# Minibinder variants against bacterial hypoxanthine phosphoribosyltransferase

The target is a bacterial hypoxanthine phosphoribosyltransferase.

Target sequence: MMKDDIEKVLVSEEEIQEKIKELAAQLTEEYQDRFPLAVGVLKGAMPFMADLLKRMDCYLEMDFMDVSSYGSALVSSGEVKILKDLDTSVEGRDILIIEDIIDSGLTLSYLVDLFRYRKANSIKIVTLLDKPAGRKSDIQADYVGFVVPDEFVVGYGLDYIEKYRNLPYIGVLKPEVYSK

Starting binder sequence: DERFDKELDSEEVKEYAAERGMTESEFLSLLRILKFAIADLGYLTKSQVKEYAEEYIAYIKEERQ

Folding the sequences together gives this model.
Amino acid sequence: MMKDDIEKVLVSEEEIQEKIKELAAQLTEEYQDRFPLAVGVLKGAMPFMADLLKRMDCYLEMDFMDVSSYGSALVSSGEVKILKDLDTSVEGRDILIIEDIIDSGLTLSYLVDLFRYRKANSIKIVTLLDKPAGRKSDIQADYVGFVVPDEFVVGYGLDYIEKYRNLPYIGVLKPEVYSK
Amino acid sequence: DERFDKELDSEEVKEYAAERGMTESEFLSLLRILKFAIADLGYLTKSQVKEYAEEYIAYIKEERQ
């Protein structure tokens, strides 16, 4: 059972859904009549994006990016490899980047600069979780669901080696699962 | 300009950012944007570098409002 690997529930399913209602109301007001392009950063953002966007009562367009860091932990620039780029042009669009968690902020910093280079009209960021203890850039989300402590969190899209993404809550993974 | 291919130390970043009225983070973002342009075009003239920099500075000023 996946729950046997969870030390504690940090954010329950109910807490997540209530926060999403609040965020969706704020984002609906922000983007009314702007036709935003909502960009989900796969794979982790998929559950949050799905639940968030269907509660936003305004016209919007969806797209996704799949990115990975280049394979050097010593690279301080935050370079990423784009595995799947957008199908939609960002030029002149109001962009809403949707993330599951911001910890280092390096990938997000790269994407913001990329979208600015591609001449987006505006760029805003909504994240379900903010983990500022891991921050390695000046990036800051415009909308934050929950600030979380410096712990190993999984669930609701967040994974350990592709596991636990399908948990309906955010939990702290037991150390014996990842420290072997 | 080949300077864009070299890593800058912290003091160089501070110096160049101050000269342009930017934070260090903003200047490093401008450098990344110029690298995107070089990847697309192969090279940039001094005039093109100036155009990208001016557009980015205008964007920063608008965001600060």

All structures and binding effects here come from computation, and none has been measured.

## 1. F36H

Scoring of F36H against the target places its predicted binding far below that of the starting design, our first incumbent. Binder F36, on helix 2, nestles among the target's helical residues Y110, D113, L114 and Y117. With histidine there, the binder cannot be placed reliably on the target. A smaller, more polar ring probably suits this largely hydrophobic patch poorly. F36 stays.

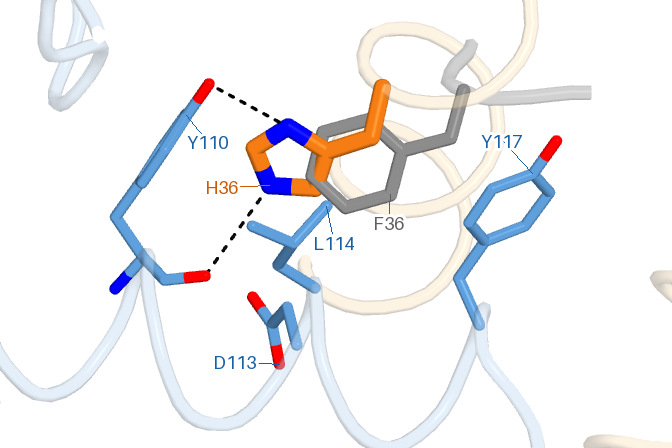
F36H beside target Y110, D113, L114 and Y117, with the old side chain in gray, the new one in orange and target residues in blue. Here and below, any dashes link polar atoms that lie close in one sampled model; the description keeps to bonds found in a majority of the models.

## 2. F36E

If we introduce F36E, what we see is much looser predicted binding than the incumbent's. Again no dependable bound arrangement emerges. Glutamate gives up the ring that meets target Y110, L114 and Y117, and would bring a negative charge near target D113. Either could account for the loss, and the edit is dropped.

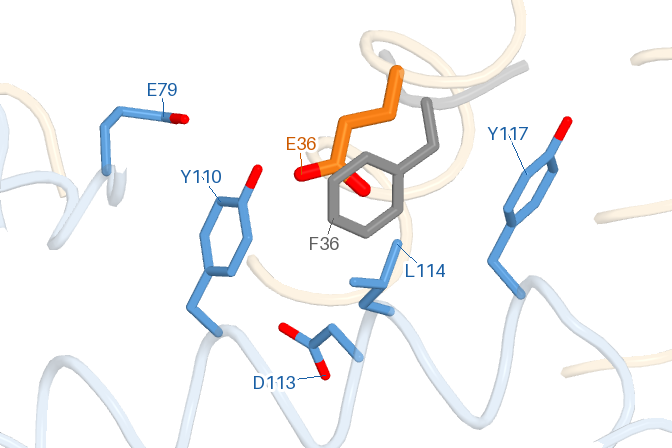
F36E laid onto the earlier design's pose, with target E79, Y110, D113, L114 and Y117.

## 3. I33R

The I33R mutant should bind the target far less tightly than the incumbent. Binder I33, about a turn from F36 on helix 2, rests against target R116 and Y117. The mutant's placement is too uncertain to read contacts from, but a long, positive side chain is plausibly unwelcome beside target R116. We keep I33.

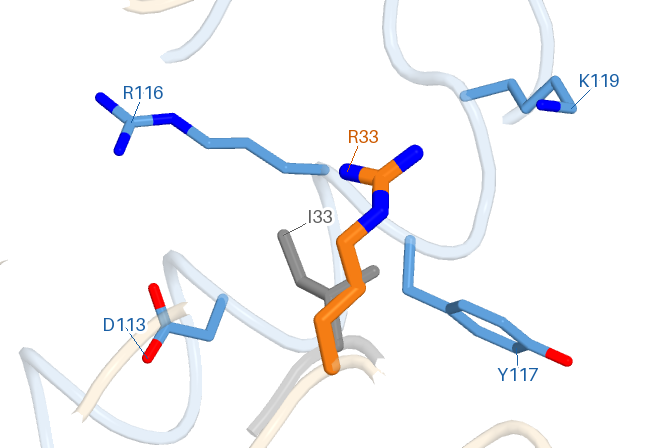
I33R with target D113, R116, Y117 and K119.

## 4. F27Q

Prediction places F27Q far above the incumbent. Binder position 27 lies on helix 2, and neither phenylalanine nor glutamine holds a lasting contact with the target. Elsewhere, binder K35 gains a salt bridge to target E79.

The effect appears indirect, perhaps through how helix 2 sits within the binder, though the contacts do not establish a cause. The F27Q mutant becomes the incumbent.

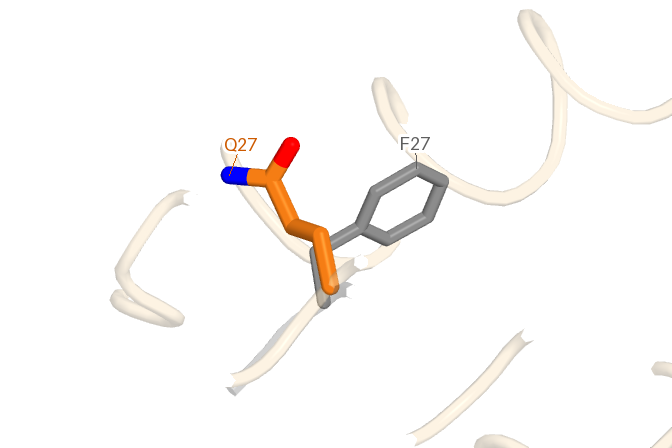
F27Q, with no target residue close enough to be drawn.

## 5. Y59R

With Y59R introduced, we expect tighter binding than the incumbent's. Binder Y59, on helix 3, lies against target R116. Arginine keeps that contact and adds a hydrogen bond to the backbone of target A120, in a loop. Binder I60 also comes to rest against target R116, while binder S25 loses its close fit with target D138.

The edit brings like charges together, but the new backbone bond and the added packing seem to outweigh the repulsion. Y59R is carried forward with F27Q.

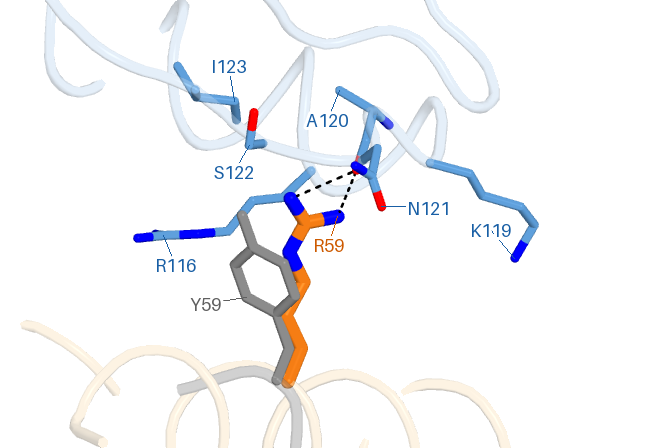
Y59R with target R116, K119, A120, N121, S122 and I123.

## 6. A37E

The A37E mutant is predicted to bind much less tightly than the incumbent. Binder A37, on helix 2, touches target Y117. Glutamate touches it too and adds a hydrogen bond, but the binder shifts on the target. Binder I33 and Y52 both leave target Y117, and binder R59 loses its bond to target A120, although binder R32 gains one to the backbone of target G78.

The larger, charged side chain likely disturbs the fit around target Y117 by more than new hydrogen bonds can repay. A37 stays.

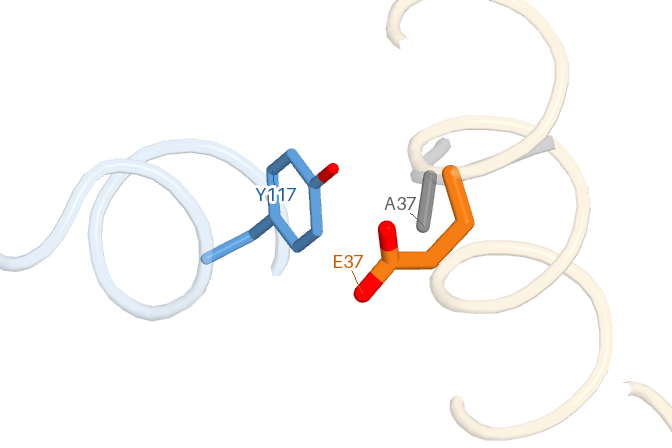
A37E beside target Y117.

## 7. Y52M

Scoring puts Y52M far below the incumbent in predicted binding. Binder Y52 reaches from helix 3 to target Y117, whereas methionine finds no consistent partner on the target. Binder I33 also slips off Y117, and binder R59 loses both its packing with target R116 and its bond to target A120. Binder R32 picks up a hydrogen bond to the backbone of target G78.

A rigid aromatic ring may brace this region in a way that flexible methionine cannot. We keep Y52.

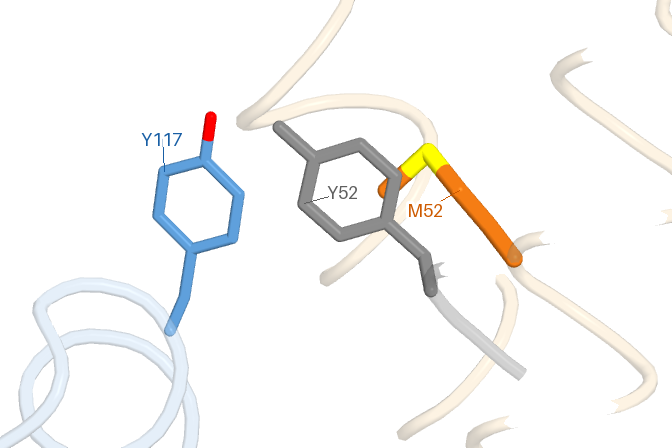
Y52M beside target Y117.

## 8. E62R

If we introduce E62R, modelled binding becomes tighter than the incumbent's. Neither the old nor the new side chain at this helix 3 position engages the target persistently, so direct contacts do not explain the gain. Reversing the charge could alter longer-range electrostatics or the behavior of the helix, but that is conjecture. The incumbent now carries F27Q, Y59R and E62R.

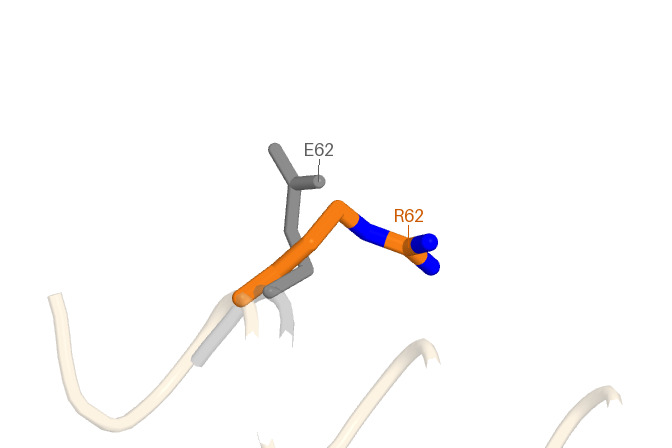
E62R, with no target residue near enough to show.

## 9. R59Y

The R59Y mutant should bind less tightly than the incumbent. Restoring tyrosine preserves contact with target R116, removes the like-charge pairing, and trades the backbone hydrogen bond to target A120 for one to target I123. Binder I33 and Y56 gain contact with target R116, and binder R62 bonds to the backbone of target N121.

Against this, binder I60 leaves target R116, and salt bridges vanish between binder K35 and target E79 and between binder E63 and target R116. Those losses apparently weigh more. Arginine is preferred here both with and without E62R, and R59 stays.

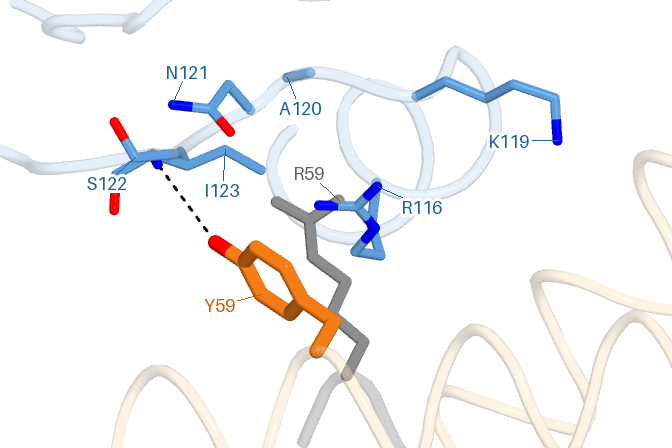
R59Y with target R116, K119, A120, N121, S122 and I123.

## 10. M22L

The computation ranks M22L below the incumbent. Binder M22 sits in a loop and has no stable contact with the target, nor does leucine. The salt bridge from binder K35 to target E79 is lost. A branched side chain might subtly change the binder's own packing, but the link is unclear. We keep M22.

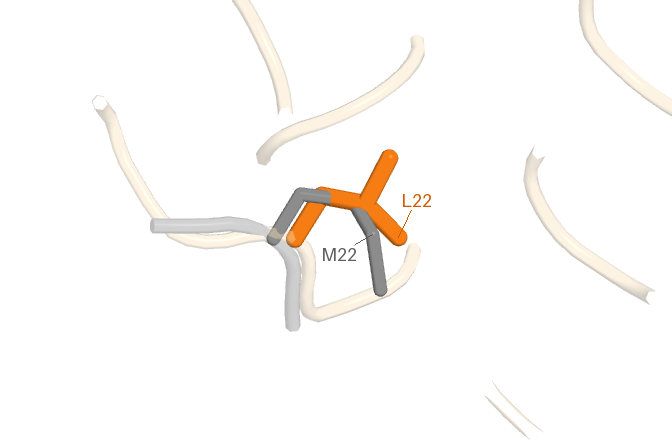
M22L, with no target residue within drawing range.

## 11. S29R

Introducing S29R gives much looser predicted binding than the incumbent's. Binder S29, on helix 2, hydrogen-bonds to target D113. Arginine lies against D113 and forms a salt bridge with it, but also approaches the positive charge of target R116. Binder I60 loses contact with R116, and binder R59 loses its bond to target A120.

Since a neighboring arginine is tolerated at binder position 59, charge alone may not be the problem. Bulk and further positive charge at this particular spot probably unsettle the contacts around target R116. S29 stays.

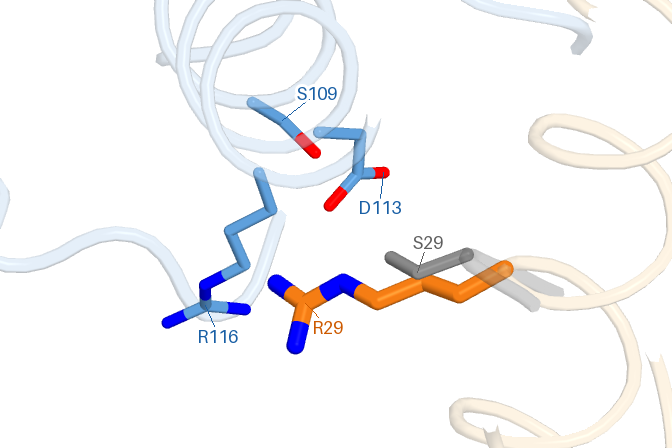
S29R with target S109, D113 and R116.

## 12. E55L

The E55L mutant is expected to bind far less tightly than the incumbent. Binder E55, on helix 3, forms a salt bridge with K119 in a target loop. Leucine cannot pair with that charge, and the mutant has no trustworthy modelled position on the target. This suggests that the salt bridge helps anchor helix 3. We keep E55.

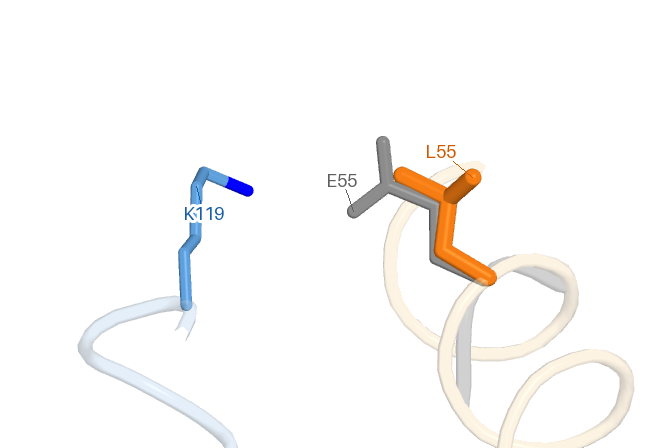
E55L laid onto the earlier design's pose, beside target K119.

## 13. F36Y

Scoring of F36Y places its predicted binding far below the incumbent's. Tyrosine retains phenylalanine's contacts with target Y110, D113, L114 and Y117, and adds a hydrogen bond to the Y110 backbone, so the contacts alone do not explain the drop.

One possibility is that stripping water from the hydroxyl and fitting it into the patch costs more than the bond returns. That would agree with the results for histidine and glutamate, which also bring polar groups here. F36 stays.

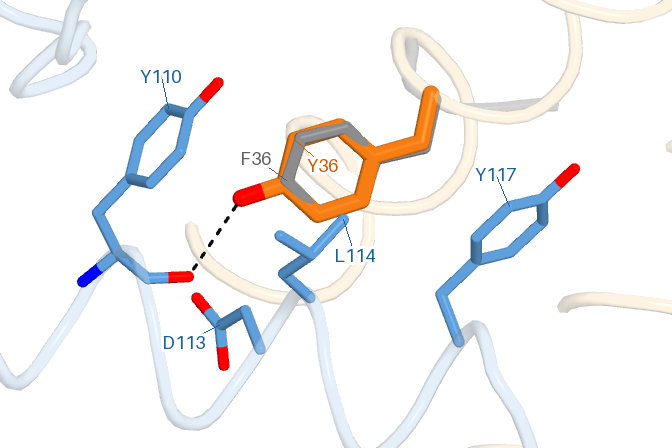
F36Y with target Y110, D113, L114 and Y117.

## 14. E63Q

If we introduce E63Q, we expect much looser binding than the incumbent's. Binder E63, on helix 3, makes a salt bridge with target R116, which glutamine only grazes. Binder I60 also loses R116, and the bond from binder R59 to target A120 disappears.

Glutamine is nearly the same size as glutamate, which points to charge as the cause. The acid may hold target R116 in place and offset its repulsion with binder R59. We keep E63.

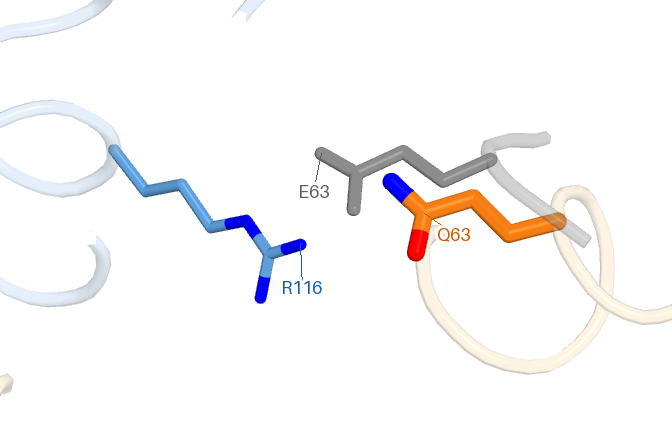
E63Q beside target R116.

## 15. F36I

The F36I mutant should bind the target less tightly than the incumbent. Isoleucine still meets target Y110, L114 and Y117 but no longer reaches D113. Binder K35 loses its salt bridge to target E79, and binder I60 parts from target R116.

A nonpolar side chain seems to suit the patch, but this smaller, branched one probably covers it less fully than a phenyl ring. F36 stays.

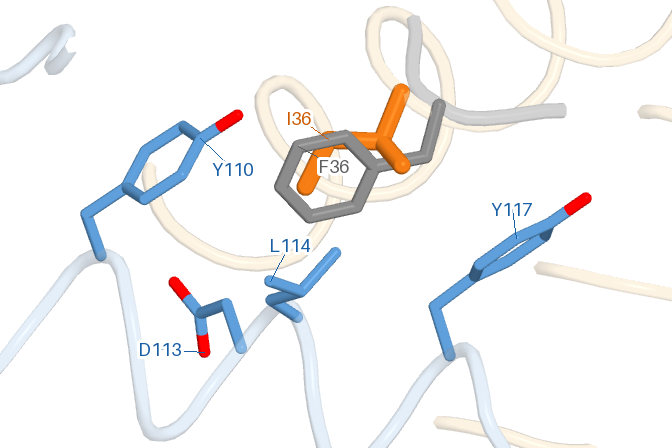
F36I with target Y110, D113, L114 and Y117.

## The final design and what the predictions favor

The best design of the series carries F27Q, Y59R and E62R, and is predicted to bind far better than the start, with a confidently modelled interface.

Final binder sequence: DERFDKELDSEEVKEYAAERGMTESEQLSLLRILKFAIADLGYLTKSQVKEYAEEYIARIKRERQ

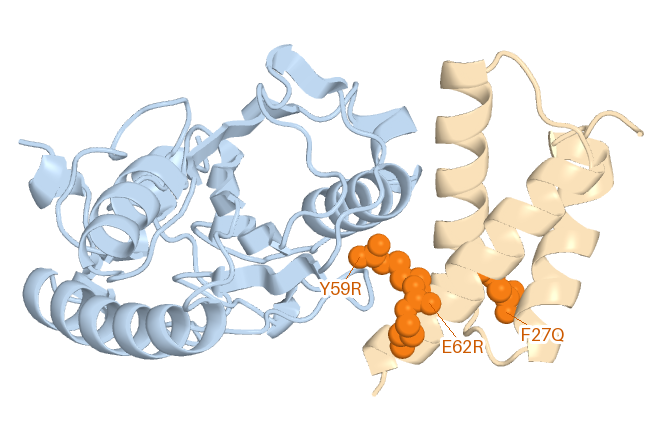
The whole final complex, with the target in pale blue, the binder in pale orange and the side chains that differ from the start as orange spheres.

The predictions favor a close, largely nonpolar fit around target Y110, L114 and Y117. Phenylalanine is the best residue tried at binder position 36, where isoleucine fares worse and side chains with polar groups fare far worse. Around target Y117, the preferred binder residues are a hydrophobic I33, a small A37 and an aromatic Y52.

Beside that patch, the models favor well-matched polar partners: a small hydrogen-bonding residue at binder position 29 for target D113, and acids at binder positions 55 and 63 for target K119 and R116. Arginine at binder position 59 reaches the target's A120 backbone and outranks tyrosine.

Other contacts are present in the final model but untested by edits. Binder R32 engages target S109, Y110 and D113, while binder S25, K35, D40 and I60 meet target D138, E79, Y117 and R116, respectively. Away from the interface, the predictions prefer binder Q27, R62 and M22, for reasons the contacts leave open.

The predictions argue against arginine at binder positions 29 and 33, glutamate at 37, methionine at 52, and removing the charge at 55 or 63. They also favor preserving the surrounding fit over adding a hydrogen bond or salt bridge that displaces neighboring contacts.